Designing a nanobody against a Poribacteria peptidase A2 domain

The target is the Peptidase A2 domain-containing protein from Poribacteria bacterium: MLTFRYSRGEYPPAPYITLEITPSGRRRKPIRRRAKLDTGASLTVIPDTLPGRWRIDSVGTATLRAYNGQKSRRPVYVVDVIIGSKRFQDVSVTVAPRRNILLGRDILNQLRITLDGPLQIIDIHDV

The starting nanobody, numbered sequentially along the chain, is: QVQLQESGGGSVQPGGSLTLSCAASGYTFSALGMGWFRQAPGKENEGVAAINRNGDSTTYADSVKGRFTISRDNAKDTVYLRMNSLKPEDTAIYYCASGAANGRLGGVWFYWGQGTQVTVSS

A model of the two together, with the target as the first chain:
């Protein structure tokens, strides 16, 4: 079990965790990133600067719904995500102009998570 | 534009076999996972089988384990569902889907085909 605190970098404070991420199929040291838990997102989103840093190309595009309800064609990348001892291989992600990862239901639905709002902590049980 | 086209559906007697095919175009097939779903009349869509992008990890619904086999040919941009020992309960419209590279039935599915009918009756 890992325990994290809500981030006070936004208002109201929001549940963030620290995870590691690396391009799938490459022998690279994973990098650490903060990730916001977002049950409203179906697909995990990474910062748009990461593909350039890794020198990886998108594997294609997919038609995805933006936060404003409009559909757009977005690039898709394939990454591995590591939370504690658990590795999620071949996670399909898209990109956005943000600093932190947005962790969607594609990963969250594979985890047992407790959000304790009054204490502003997150417990991730099976990692 | 992305297209998924199912074929190979039809009518068979109980105990029979069918193989469904799904031809994909308009995206990089080898980068995404593939799956088969089905919908019987009056029932919700049910995940049947899924396969990851490189074909080395497969999952199946409990109701079809041991009878159905999903496979893919990334050189032909095609996914298959071999269905053996068919039962009347397998009667449904079968849909091909393409989605997240890890190919989990509970994962993200971006594209769907139009469906092909499979009917199992005496």
């Amino acid at each position: 079990m890992l325990t994290f605190r809500y981030s006070r970098g936004e208002y109201p404070p929001a549940p963030y965790i620290t995870l590691e991420i690396t391009p799938s199929g490459r022998r690279r040291k994973p990098i650490r990133r903060r990730a916001k838990l977002d049950t409203g997102a179906s697909l995990t989103v990474i910062p748009d600067t990461l593909p350039g840093r890794w020198r990886i190309d998108s594997v294609g595009t997919a038609t995805l719904r933006a936060y404003n309800g409009q559909k757009s064609r977005r690039p898709v990348y394939v990454v591995d995500v590591i939370i504690g001892s658990k590795r999620f291989q071949d996670v399909s992600v898209t990109v956005a102009p943000r600093r932190n990862i947005l962790l969607g239901r594609d990963i969250l639905n594979q985890l047992r998570i407790t959000l304790d709002g009054p204490l502003q902590i997150i417990d991730i049980h099976d990692v | 534009q992305v297209q998924l086209q199912e074929s190979g559906g039809g009518s068979v007697q109980p105990g029979g076999s069918l193989t469904l095919s799904c031809a994909a175009s308009g995206y990089t097939f080898s980068a995404l996972g593939m799956g088969w779903f089905r919908q019987a009349p009056g029932k919700e869509n049910e995940g049947v089988a899924a396969i990851n992008r490189n074909g080395d990890s497969t999952t199946y619904a409990d109701s079809v384990k041991g009878r159905f086999t999903i496979s893919r040919d990334n050189a032909k941009d095609t996914v298959y569902l071999r269905m053996n020992s068919l039962k009347p309960e397998d009667t449904a419209i079968y849909y091909c889907a393409s989605g997240a590279a890890n190919g989990r039935l509970g994962g993200v599915w971006f594209y769907w085909g139009q469906g092909t009918q499979v009917t199992v009756s005496s």

Every structure and binding effect here, however plausible, is computed rather than measured.

1. Problem: Say we engineer A100->T into the starting binder, our first baseline. Is the prediction a gain, a loss or no real change in binding? Solution: A loss. In CDR3, A100 only grazes target S92, while threonine packs against it. More contact does not help, perhaps because a branched side chain suits the loop's shape poorly.

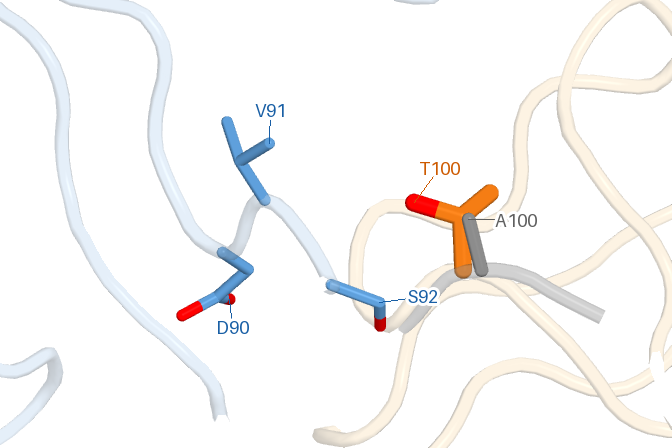
A100->T near target D90, V91 and S92, with the old side chain gray, the new one orange and the target blue. Here and below, any dashes link polar atoms that lie close in one sampled model; the text follows the consensus of the predictions, so the two can differ.

2. Problem: Would ordering V108->L give a better predicted binder? Solution: No, a far worse one. CDR3's V108 rests on target L43, and the mutant has no reliable modelled pose. Leucine is also hydrophobic, so its longer reach or different branching is the likely trouble.

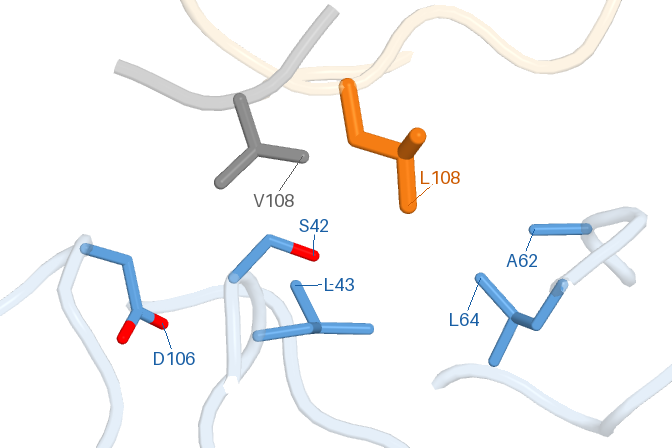
V108->L near target S42, L43, A62, L64 and D106.

3. Problem: Before A31->M, F110->L and Y111->E go on the order sheet, do they hurt predicted binding? Solution: Yes, it suffers. In CDR1, M31 adds target V78 to alanine's contact with V59, and binder Y27 gains contacts with target G60 and T61. In CDR3, E111 trades tyrosine's hold on target T61 and A62 for a backbone hydrogen bond at T63 and a salt bridge to R73. L110 keeps target A62 but loses L43, L64 and S92. That lost packing may outweigh the gains, though no mutation is isolated.

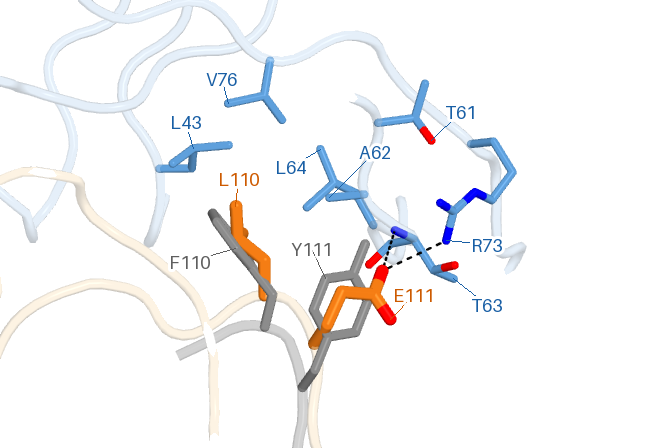
F110->L and Y111->E near target L43, T61, A62, T63, L64, R73 and V76.

4. Problem: Say we introduce N102->D, R104->N and Y111->F, all in CDR3. Predicted gain, loss or no real change? Solution: No real change. D102 keeps the backbone hydrogen bond to target D90 but stops packing on it. N104 merely brushes target D106 and Q110, where arginine packed on Q110. F111 packs on target T61 and A62 without tyrosine's hydrogen bond, and binder T28 and L32 engage target V59. Gains and losses may cancel.

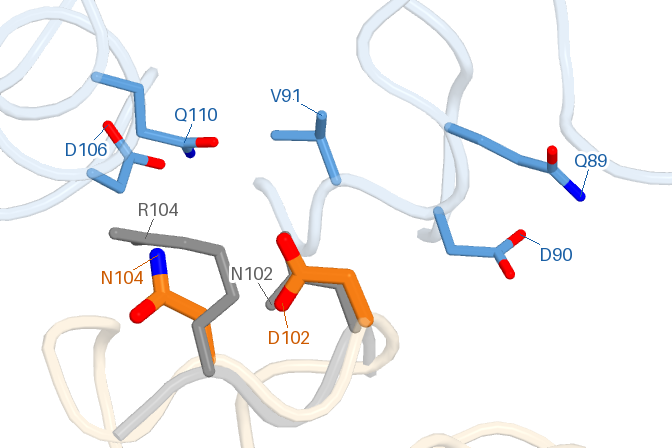
N102->D and R104->N near target Q89, D90, V91, D106 and Q110.

5. Problem: Would ordering R104->K improve the predicted binder? Solution: No, it comes out worse. Arginine lies against Q110 on a target helix, whereas lysine finds no lasting contact. The charge is unchanged, which suggests that arginine's broad, flat end matters more than its charge.

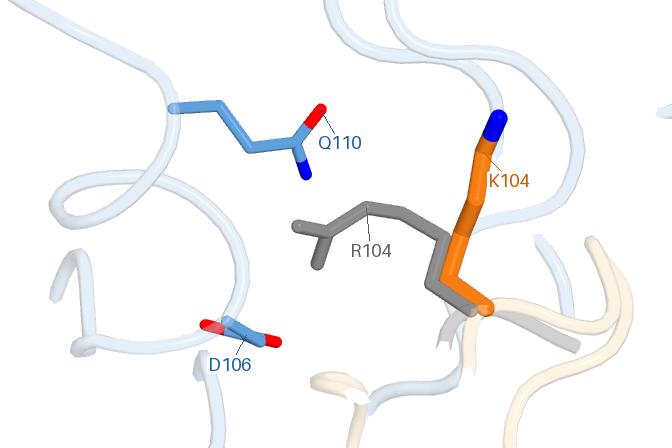
R104->K near target D106 and Q110.

6. Problem: Before we order A100->P, N102->H and F110->W together, do they hurt predicted binding? Solution: Yes, severely. The mutant cannot be placed on the target with confidence. In the baseline, N102 bonds to the backbone of target D90, and F110 sits among target L43, A62, L64 and S92. Tryptophan could overfill that site, but the three CDR3 mutations cannot be separated here.

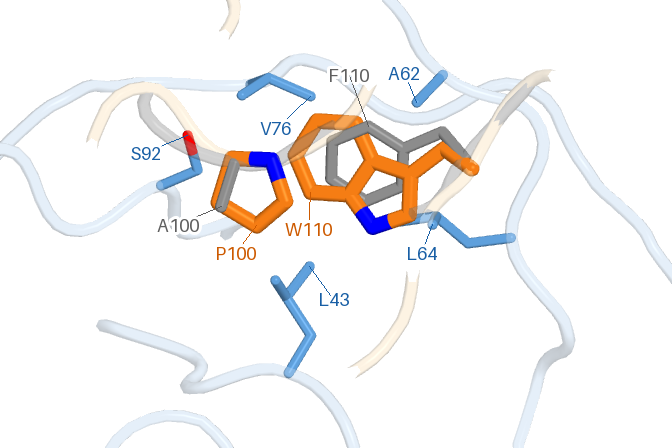
F110->W and A100->P, laid onto the baseline's pose, near target L43, A62, L64, V76 and S92.

7. Problem: Say we engineer in A31->G. Is a gain, a loss or no real change expected? Solution: A gain. Alanine packs on target V59, while glycine only skims V59 and V78. Its CDR1 neighbours take over: T28 and L32 pack on V59, and T28 pairs with its backbone. Removing the methyl may let the loop settle against this strand, although mutant 4 makes these contacts too without a net gain. This mutant becomes the baseline.

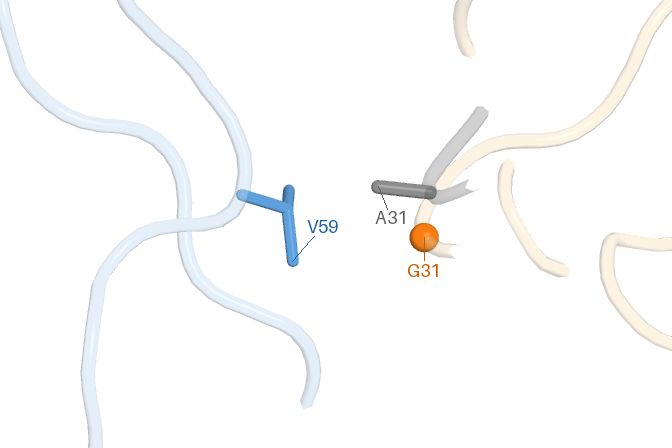
A31->G near target V59.

8. Problem: Would ordering A100->P alone give a better predicted binder? Solution: Yes, a better one. Proline touches target S92 as lightly as alanine does, but binder N102 gains hydrogen bonds to the backbone of target Q89 and D90. Proline restricts its own backbone and may hold CDR3 in a favorable shape. Mutant 6's trouble therefore probably involves its other mutations. The baseline now carries G31 and P100.

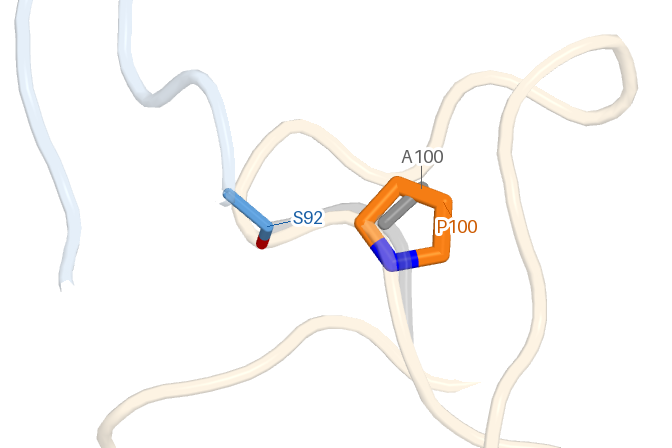
A100->P near target S92.

9. Problem: Before Y111->S goes on the order sheet, is it expected to hurt binding? Solution: Yes, greatly. Tyrosine packs on target T61 and hydrogen-bonds to its backbone, while serine holds nothing steadily. Binder T28 also loses its backbone bond to target V59, L32 its packing there, and G99 its bond to target S92. The ring seems to brace the wider interface in a way a small hydroxyl side chain cannot.

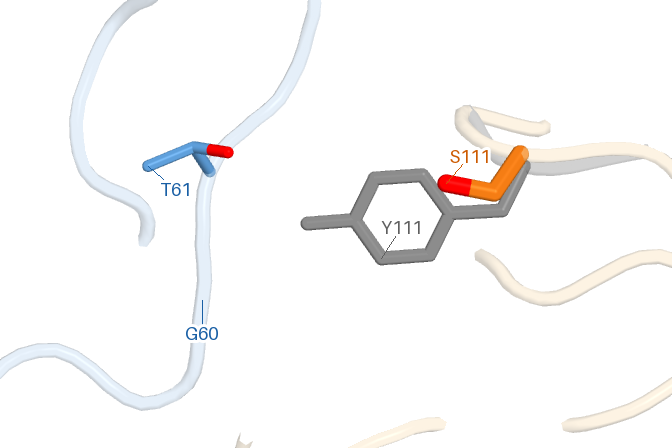
Y111->S near target G60 and T61.

10. Problem: Say we put T28->R into CDR1. Predicted gain, loss or no real change? Solution: A loss. Both residues pack on target V59 and pair with its backbone, so the contacts do not explain the result.

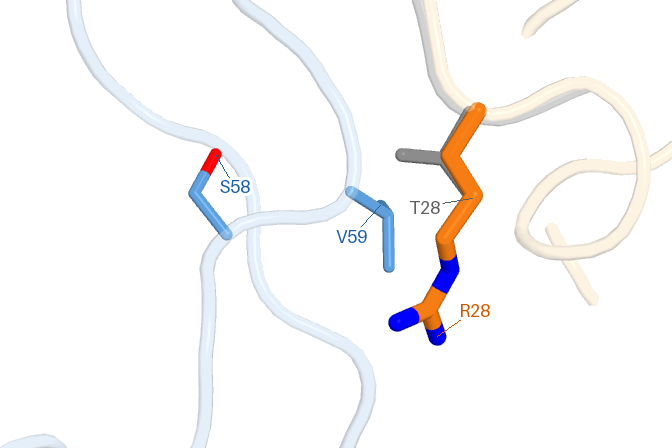
T28->R near target S58 and V59.

11. Problem: Would ordering R53->W give a better predicted binder? Solution: No, a much worse one. CDR2's R53 packs on target V78 and D90 and forms a salt bridge with D90. With tryptophan, no dependable pose emerges. A bulky, uncharged ring cannot make that bridge and may also crowd the site.

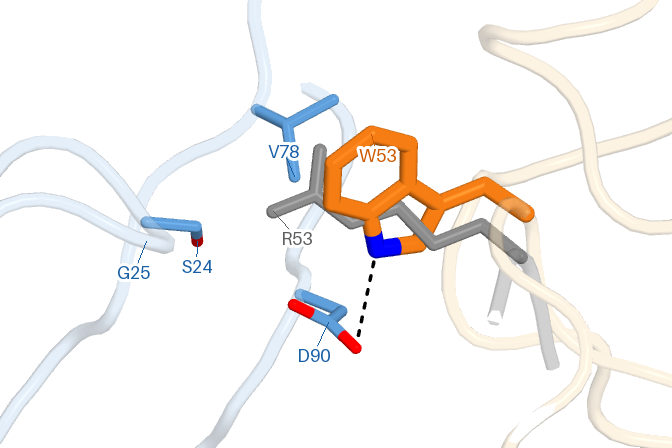
R53->W near target S24, G25, V78 and D90.

12. Problem: Before we order R53->K, does it hurt predicted binding? Solution: No, it is essentially neutral. Lysine gives up the packing on target V78 and D90 but keeps the salt bridge, so positive charge appears to be the main need here. The baseline retains R53.

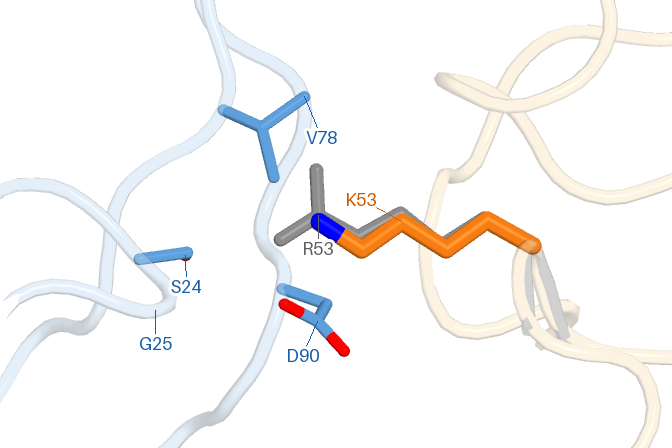
R53->K near target S24, G25, V78 and D90.

13. Problem: Say we combine Y27->W, G99->L and P100->G. Predicted gain, loss or no real change? Solution: A large loss. The mutant's placement on the target is uncertain. In the baseline, CDR1's Y27 grazes target V59 and G60, while CDR3's G99 bonds through its backbone to target S92. Added bulk at 27 or 99, or a looser backbone at 100, could each be responsible.

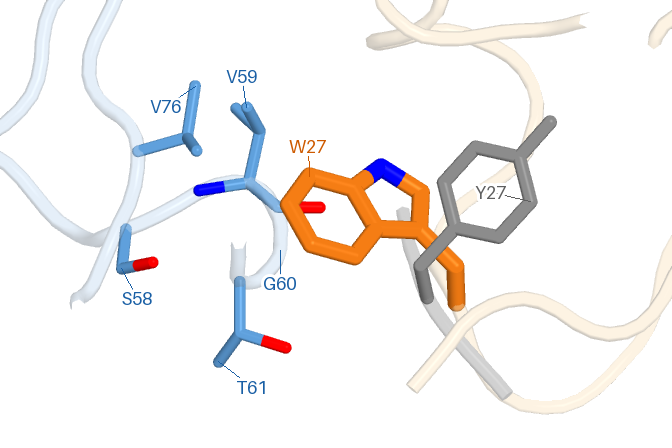
Y27->W, laid onto the baseline's pose, near target S58, V59, G60, T61 and V76.

14. Problem: Would ordering N54->S, R104->Y and Y111->F give a better predicted binder? Solution: Yes, a better one. Position 54 in CDR2 has no stable target contact either way. Y104 drops arginine's hydrogen bond to the backbone of target D106 but still packs on Q110. F111 loses the hydrogen bond to target T61, yet packs on both T61 and A62. Binder T28 adds a hydrogen bond to the backbone of target V59, and F110 reaches target L64. Improved aromatic packing is plausible, though no single mutation can be credited. All three join the baseline.

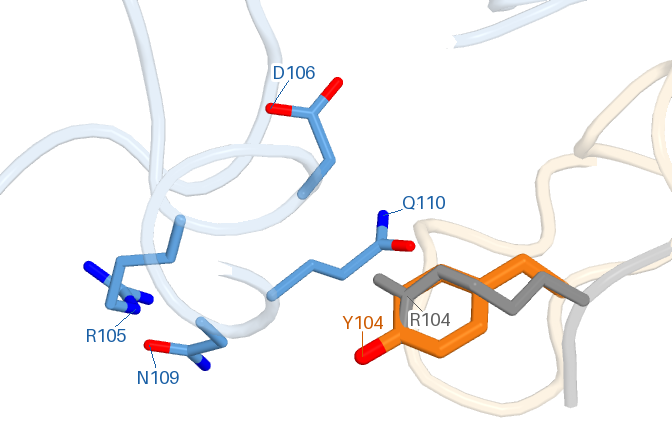
R104->Y near target R105, D106, N109 and Q110.

15. Problem: Before T28->K, L32->V and F111->Y go on the order sheet, do they hurt predicted binding? Solution: Yes, badly. K28 still packs on target V59 but loses threonine's hydrogen bonds, and the shorter V32 no longer holds V59. Y111 regains its hydrogen bond to target T61, while binder G99 loses its bond to target S92. Since earlier baselines accommodate Y111, the CDR1 mutations are the likelier cause, though untested alone.

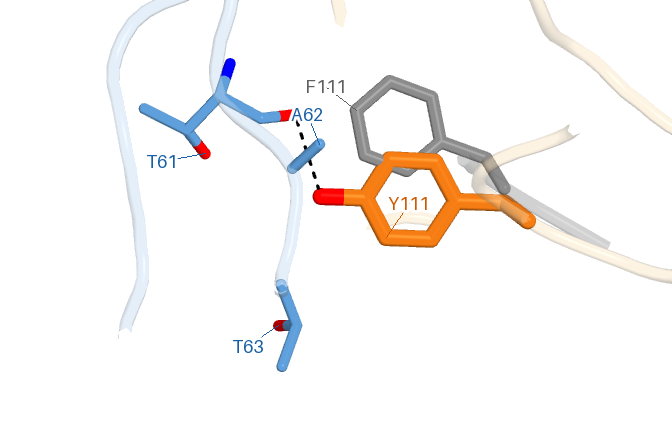
F111->Y near target T61, A62 and T63.

The best design is mutant 14, carrying A31->G, N54->S, A100->P, R104->Y and Y111->F. It has a confidently modelled interface and is predicted to bind far better than the start: QVQLQESGGGSVQPGGSLTLSCAASGYTFSGLGMGWFRQAPGKENEGVAAINRSGDSTTYADSVKGRFTISRDNAKDTVYLRMNSLKPEDTAIYYCASGPANGYLGGVWFFWGQGTQVTVSS

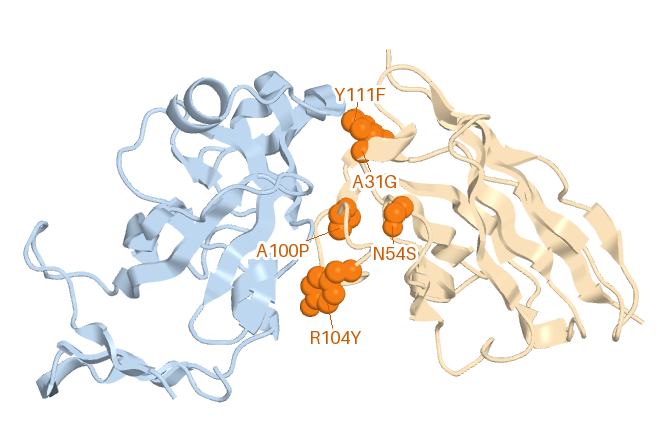
The final complex, with the target pale blue, the binder pale orange and side chains that differ from the start as orange spheres.

For this target, the predictions favor backbone hydrogen bonds supported by closely fitted packing. In CDR1, they favor T28 and L32 against target V59, with glycine at 31. In CDR2, they favor arginine or lysine at 53 facing target D90. In CDR3, G99, A101 and N102 carry the hydrogen bonds to target Q89, D90 and S92, with proline preferred at 100. V108 covers target S42 and L43, and F110 sits among target L43, A62, L64, V76 and S92. An aromatic ring at 111 suits target T61 and A62, and a broad, flat side chain at 104 appears to suit target Q110.

The predictions disfavor arginine at binder position 28, tryptophan at 53, threonine at 100, lysine at 104, leucine at 108 and serine at 111. Replacing L32, G99 or F110 also looks risky, though that evidence comes only from combined mutations.